Target, a DUF4258 domain-containing protein from Candidatus Kaiserbacteria: MKIEFTNHAQRRMRERNLSRRQLERFVSKPDSVEVSSKNSLRFLLKKRYRHRTSGKDHLLMAICERHGDVLVVVTIVDTSQIRKYS

Starting binder, a nanobody (VHH): QVQLVETGGGLVQAGGSLRLSCVASGGNFILLTMGWFRQAPGKERDFVAGINMINGDTYYQDSVKGRFTISRDNAKNTVYLQMNSLKPEDTAVYYCKARVIDFNSPRGLADVWGRGTLVTVSS

Co-folded model of the target and the binder:
């Protein structure tokens, strides 16, 4: 399985100071996954982590699509509003 | 249903080698991690080696470092464990484990275990 990042995802990673390597680790070890019953290509990965600069727990979410042997990270969301998205 | 099937177990003399294989199949899934655990008689199931199926990172229990090598073939949904310099202490049932995204399951995220393959190392 190859992993690719859209231009949008790469920009969001840069804004959050997240490397490709960090995203690969997050994608491989999520806390939970939401799959679409209507679109088997799309899924949402969620992982809770301690945000270093704020000292608070954050939720990292990755919206992904599967295209054959390629996993595409479409975008990421990093939020302290854990209950709203859990 | 995602299933894991181990092969390659058997009887080998101390100092010998074996190669285990584990093939994942069944349904629509993505492999996140795969690994090997072992259980000797009367003992708990212990971690042996693991591999990240996304980036290829490998992890080993200290007692097997330098003797065992885990590898993957993503095209075949397969993980291998090359076991060299085998010792009687390596005798166990070896289990394959995978963490997967299962697109046919309401939970989405699942841990799957194989049925195990017996490795016996004689002195």
């Amino acid at each position: 399985m190859k992993i690719e990042f859209t231009n949008h995802a790469q920009r969001r990673m840069r804004e959050r100071n997240l490397s490709r390597r960090q995203l690969e680790r997050f994608v491989s070890k999520p806390d939970s996954v939401e799959v679409s019953s209507k679109n088997s290509l799309r899924f949402l990965l969620k992982k809770r982590y301690r945000h270093r600069t704020s000292g608070k727990d954050h939720l990292l979410m990755a919206i992904c699509e599967r295209h054959g042997d390629v996993l595409v990270v479409v975008t990421i969301v990093d939020t302290s509003q854990i209950r709203k998205y859990s | 249903q995602v299933q894991l099937v181990e092969t390659g177990g058997g009887l080998v003399q101390a100092g010998g080698s074996l190669r285990l294989s584990c093939v994942a199949s069944g349904g629509n899934f993505i492999l996140l991690t795969m690994g090997w655990f072992r259980q000797a008689p009367g003992k708990e199931r212990d971690f042996v080696a693991g591999i990240n199926m996304i980036n290829g990172d490998t992890y080993y229990q200290d007692s097997v470092k330098g003797r065992f090598t885990i590898s993957r073939d993503n095209a075949k949904n397969t993980v291998y464990l090359q076991m060299n310099s085998l010792k009687p202490e390596d005798t166990a049932v070896y289990y394959c484990k995978a963490r997967v995204i299962d697109f046919n399951s309401p939970r989405g995220l699942a841990d799957v275990w194989g049925r195990g393959t017996l490795v016996t190392v004689s002195s």

The site spans target strand residues V33, V35, F43 and R66, a helical stretch from R21 to S28, and loop residues including M1, K29 and P30. The nanobody reaches it with all three binding loops, CDR1, CDR2 and CDR3. Numbering is sequential along each chain and follows no antibody scheme.

All structures and binding effects here are computed, and none comes from a laboratory test. Each mutant is built on the best design so far, the incumbent, and compared with it. Replacements are always in the binder.

## Mutant 1

T33 in CDR1 grazes target S28, D57 in CDR2 forms a salt bridge with target R21, and G108 in CDR3 brushes target V33 and V35. How does T33Q/D57E/G108D affect affinity?

Result: Predicted affinity is about unchanged, so the starting design stays. The binder adopts a different pose, with D108 forming salt bridges to target R12 and R16, while Q33 and E57 find no steady partner. The new charge pairs may offset what is lost.

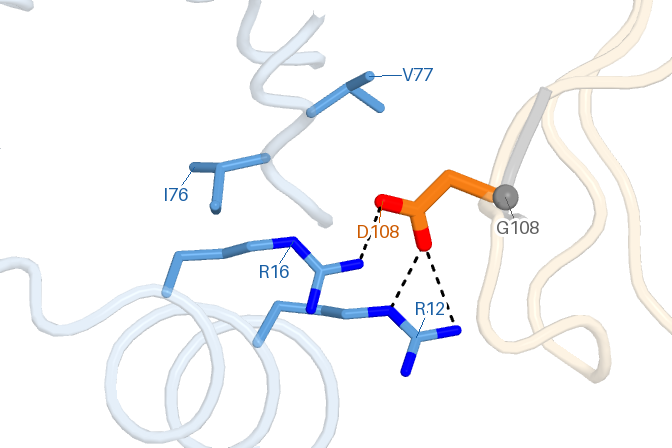
G108D near target R12, R16, I76 and V77, with the old binder laid onto the new pose (old side chain gray, new orange, target residues blue). These views use one predicted model apiece and draw its polar contacts as dashes; the text counts only contacts that most of the models share.

## Mutant 2

L32 in CDR1 packs against target S28 and P30, and L109 in CDR3 against target P30 and V33. Is the binder worse after L32T/L109I?

Result: Yes, it is predicted to bind far worse, and no reliable pose emerges. Both new side chains branch close to the backbone and may fit around target P30 less well than leucine.

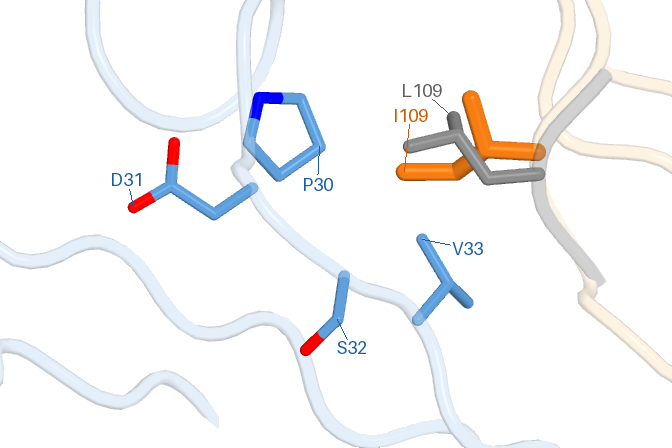
L109I beside target P30, D31, S32 and V33.

## Mutant 3

In CDR3, S105 grazes target V35 and P106 has no steady contact. What happens to binding with S105L/P106R?

Result: Predicted binding goes up, and this becomes the incumbent. L105 still only grazes target V35, but R106 and G108 gain backbone-to-backbone hydrogen bonds with target V35 and V33, respectively. The pair probably helps CDR3 settle along that strand.

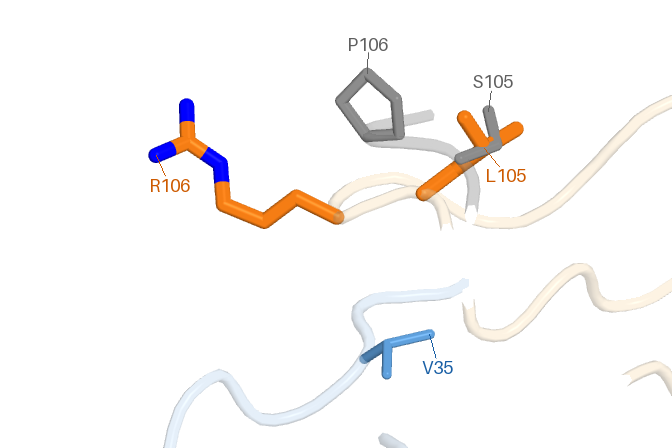
S105L and P106R with target V35.

## Mutant 4

In CDR3, F103 packs against target V35, L41, F43 and R66, while R107 brushes target V33. How does F103Y/R107L affect affinity?

Result: Predicted affinity falls sharply. Y103 touches target S40 but no longer R66, and binder N28 loses its hydrogen bond to that arginine. L107 makes only glancing contact. The added hydroxyl may suit this largely nonpolar patch poorly, though R107L could also contribute.

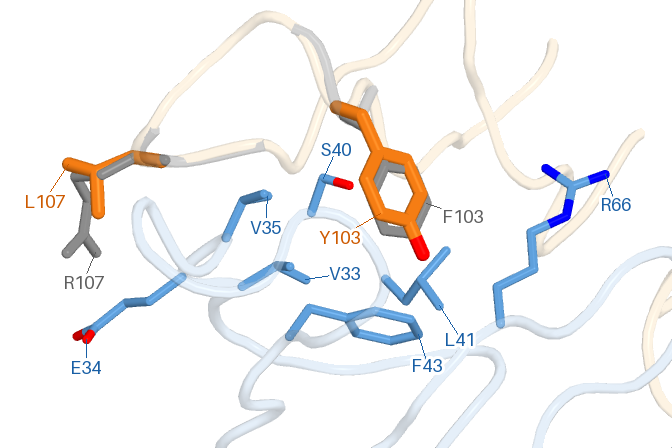
F103Y and R107L among target V33, V35, S40, L41, F43 and R66.

## Mutant 5

I54 in CDR2 rests on target M1 and S28, and R106 bonds through its backbone to target V35. Is the binder worse after I54H/R106L?

Result: Yes, modelled binding is much weaker, with no dependable pose. A polar ring may be a poor substitute for isoleucine beside target M1, but the two effects cannot be separated.

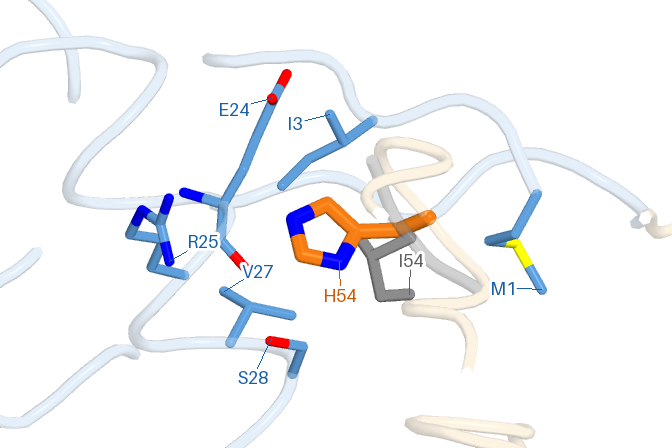
I54H near target M1, I3, V27 and S28, with the mutant laid onto the earlier pose.

## Mutant 6

In CDR1, I30 packs against target M1, F43 and R66, and L32 against target S28 and P30. What happens to binding with I30V/L32Y?

Result: It is expected to stay put, and the incumbent remains. The pose shifts, and the smaller V30 keeps only target R66. Y32 retains leucine's contacts and adds a hydrogen bond to the backbone of target V27. Elsewhere, I54 gains a backbone bond to target M1 while R106 loses its bond to target V35. Gains and losses seem to cancel.

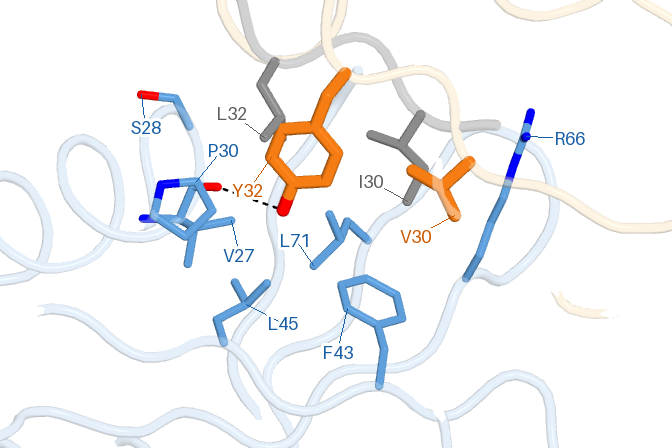
I30V and L32Y with target V27, S28, P30, F43 and R66.

## Mutant 7

I54 lies against target M1 and S28, and F103 against target V35, L41, F43 and R66. How does I54N/F103H affect affinity?

Result: Predicted affinity drops steeply, and the binder cannot be placed with confidence. Two hydrophobic contacts turn polar at once, and burying polar groups without partners is probably costly.

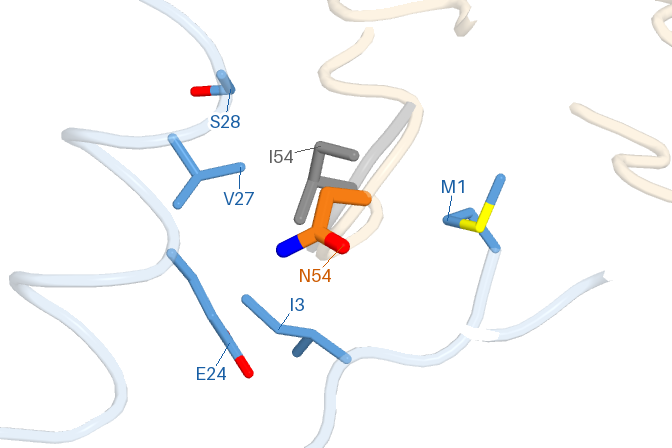
I54N near target M1, I3, V27 and S28, with the mutant laid onto the earlier pose.

## Mutant 8

L32 and I54 both touch target S28, with L32 also on target P30 and I54 on target M1. Is the binder worse after L32F/I54V?

Result: Yes, far worse in the prediction. F32 keeps only target P30, and V54 touches target I3 and S28. Binder Y59 gains a hydrogen bond to target K29, but CDR3 loses both backbone bonds to target V33 and V35. Hydrophobicity alone seems insufficient here, since shape changes may unseat another loop.

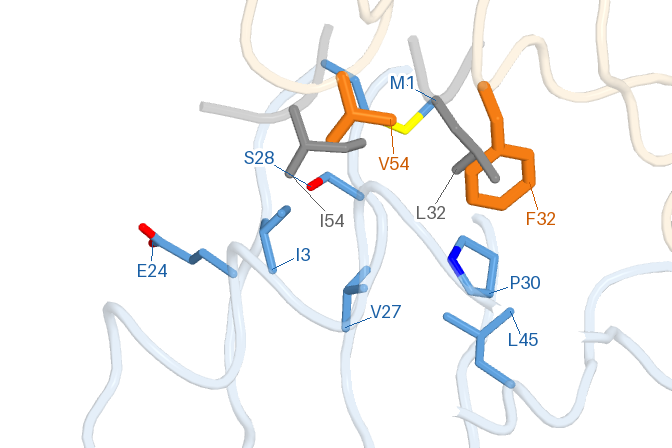
L32F and I54V with target M1, I3, S28 and P30.

## Mutant 9

F103 covers target V35, L41, F43 and R66, and L109 sits on target P30 and V33. What happens to binding with F103L/L109T?

Result: Predicted binding goes down. L103 keeps only target V35 and F43, and the short, polar T109 hardly reaches its two partners. Reduced packing at either position could explain the decline.

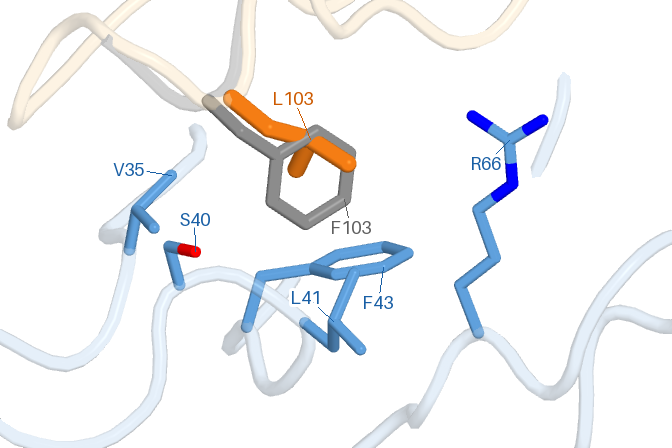
F103L beside target V35, L41, F43 and R66.

## Mutant 10

D57 now just grazes target R25, and L105 grazes target V35. How does D57S/L105V affect affinity?

Result: No discernible effect is predicted, and the incumbent stays. S57 has no steady contact, while V105 brushes the same valine. Neither side chain appears to carry much of the interface.

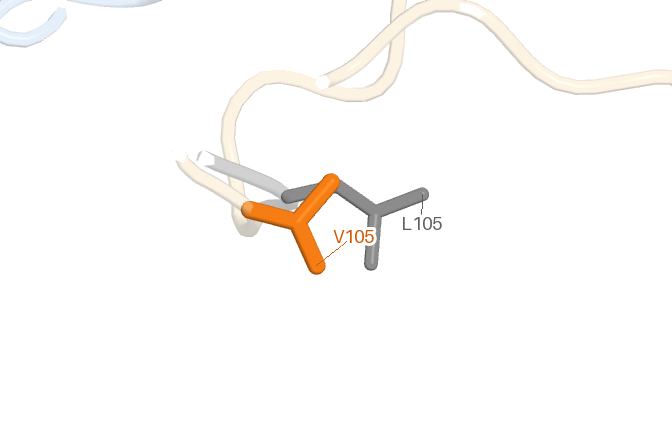
L105V, with no target residue close enough to be drawn.

## Mutant 11

T33 lightly touches target S28. In CDR3, V100 has no steady contact and D102 brushes target V35. Is the binder worse after T33I/V100I/D102N?

Result: No, it is predicted to bind better and becomes the incumbent. I33 packs against target K29, plausibly along the lysine's hydrocarbon stem. I100 and N102 add no contacts, but they could shape the loop, so the credit belongs to the trio.

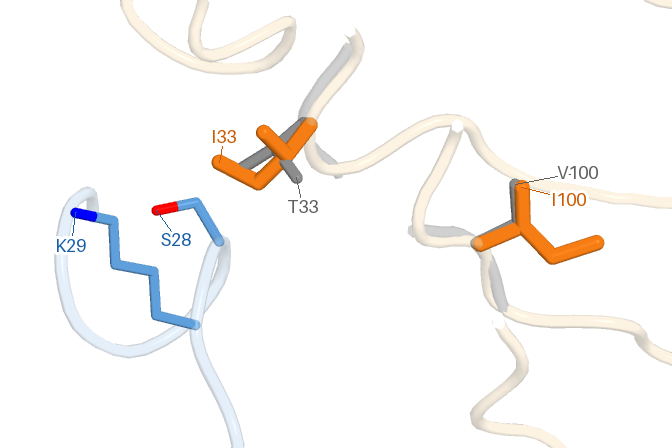
T33I and V100I with target S28 and K29.

## Mutant 12

L32 packs against target S28 and P30, N52 in CDR2 hydrogen-bonds to target S28, and L105 grazes target V35. What happens to binding with L32Y/N52K/L105M?

Result: Computed binding goes down sharply, leaving no trustworthy pose. Y32 was tolerated in mutant 6 and position 105 is peripheral, so suspicion falls on K52. A long, positive side chain near target K29 may be unable to replace asparagine's short hydrogen bond.

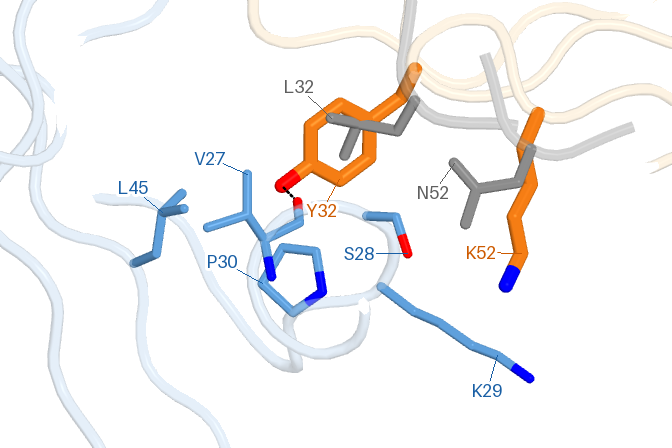
L32Y and N52K near target V27, S28, K29 and P30.

## Mutant 13

F103 still contacts target V35, L41, F43 and R66, with L105 at the fringe of target V35. How does F103L/L105N affect affinity?

Result: Predicted affinity increases, making this the incumbent. L103 packs against target V35, F43 and R66, while N105 stays peripheral. Binder I30 gains target L71 and R106 forms a salt bridge with target E34, although G108 loses its backbone bond. The smaller leucine may let its neighbours settle. In hindsight L109T looks the likelier liability in mutant 9, though the backgrounds differ.

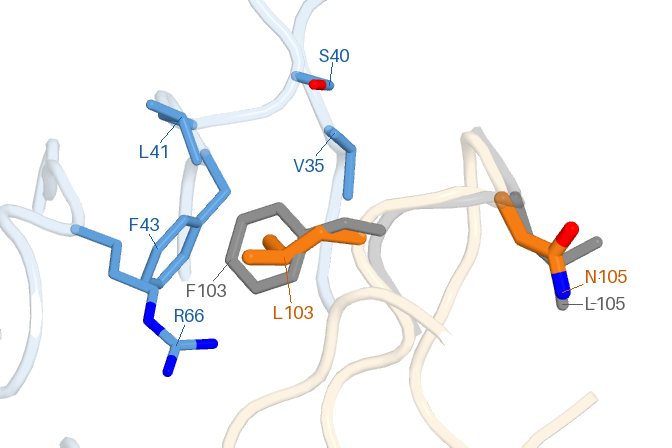
F103L and L105N with target V35, L41, F43 and R66.

## Mutant 14

I33 rests on target K29, while R106 has a salt bridge to target E34 and a backbone bond to target V35. Is the binder worse after I33R/R106S?

Result: No, it is predicted to bind about the same, and the incumbent is kept. S106 preserves the backbone bond without the salt bridge. R33 still packs against target K29 and adds a hydrogen bond to the backbone of target S28. Either the salt bridge matters little or the new contact compensates.

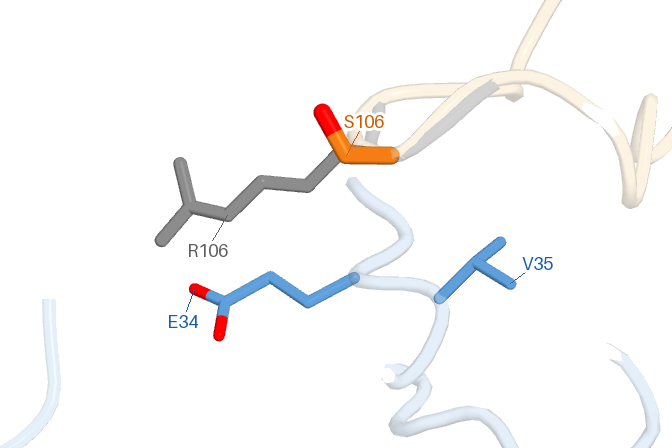
R106S beside target E34 and V35.

## Mutant 15

L103 packs against target V35, F43 and R66, and R106 engages target E34 and V35. What happens to binding with L103F/R106P, which restores two starting residues?

Result: It is expected to go down. F103 touches the same three residues, and P106 keeps the backbone bond to target V35, so proline does not itself prevent that bond. The salt bridge disappears, as does binder I30's contact with target L71. These losses may together account for the decline.

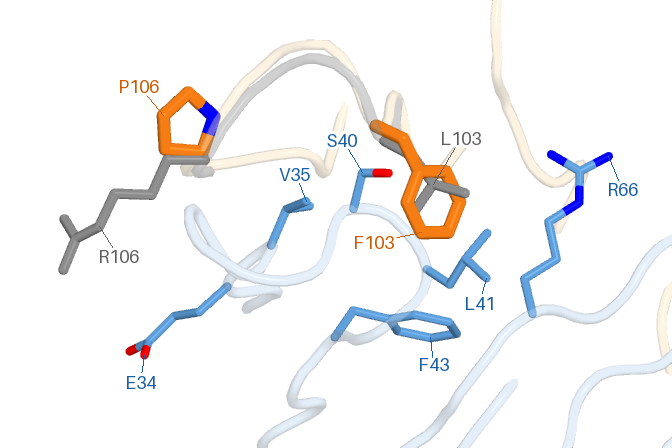
L103F and R106P with target E34, V35, F43 and R66.

## Mutant 16

Y59 in CDR2 brushes target K29, and G108 brushes target V33. How does Y59F/G108F affect affinity?

Result: Predicted affinity decreases greatly. F59 has no steady contact. F108 packs against target V33 and V35, but binder I30 loses target L71, L103 loses target F43, and R106 loses its salt bridge. The large ring probably wedges CDR3 out of position.

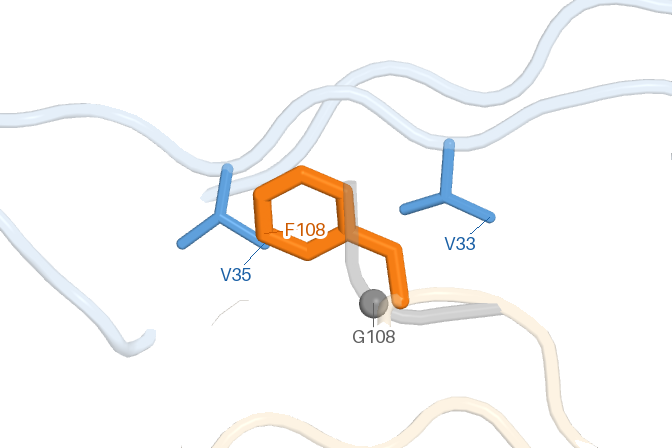
G108F beside target V33 and V35.

## Mutant 17

I30 packs against target M1, F43, R66 and L71, and R106 holds target E34 and V35. Is the binder worse after I30E/R106A?

Result: Yes, it is predicted to bind far worse, in a different pose. E30 forms a salt bridge with target K46 but sits near the like-charged target E34, and A106 makes a backbone hydrogen bond to target R42. Since a small residue at 106 was tolerated in mutant 14, charging the hydrophobic position 30 is the likelier cause.

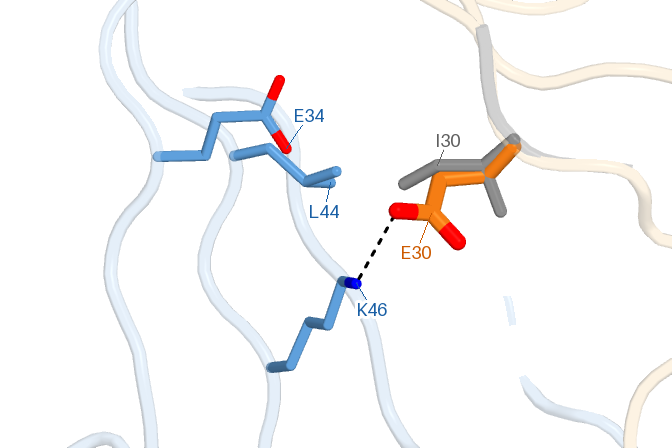
I30E near target E34, L44 and K46, with the old binder laid onto the new pose.

## What the target wants

The best design is mutant 13, which carries T33I/V100I/D102N/F103L/S105N/P106R relative to the start. It is predicted to bind far better than the starting nanobody, with a confidently modelled interface.

Final binder: QVQLVETGGGLVQAGGSLRLSCVASGGNFILLIMGWFRQAPGKERDFVAGINMINGDTYYQDSVKGRFTISRDNAKNTVYLQMNSLKPEDTAVYYCKARIINLNNRRGLADVWGRGTLVTVSS

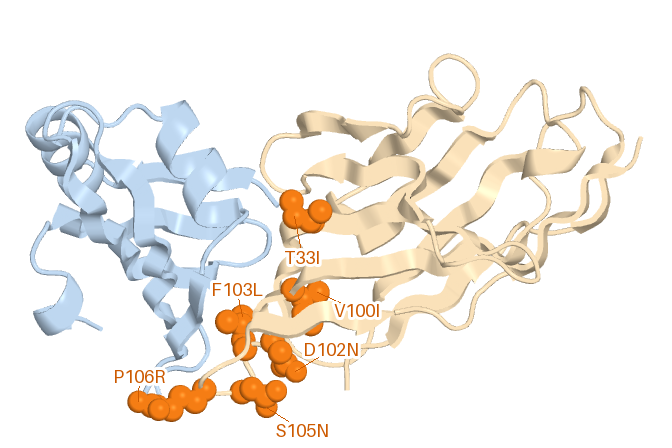
The final complex, with the target pale blue, the binder pale orange, and side chains that differ from the start as orange spheres.

The predictions favor well-fitted aliphatic side chains at the centre. Binder I30 and L103 share target F43 and R66, L32 and L109 flank target P30, and I54 lies on target I3 and S28. Binder I101, never varied, covers target V33 and F43, and position 33 offers a side chain long enough to pack against target K29.

Around this core, the favored design keeps hydrogen bonds from binder N28 and the F29 backbone to target R66, from N52 to target S28, and from the backbone at 106 to target V35. The salt bridges from binder D57 and R106 to target R21 and E34 appear more negotiable, and position 105 accepts several side chains.

The predictions argue against charge at 30, lysine at 52, polar residues at 54, tyrosine or histidine at 103, a bulky ring at 108, and threonine or isoleucine at 109. Each was tried alongside other replacements, so these warnings are inferences.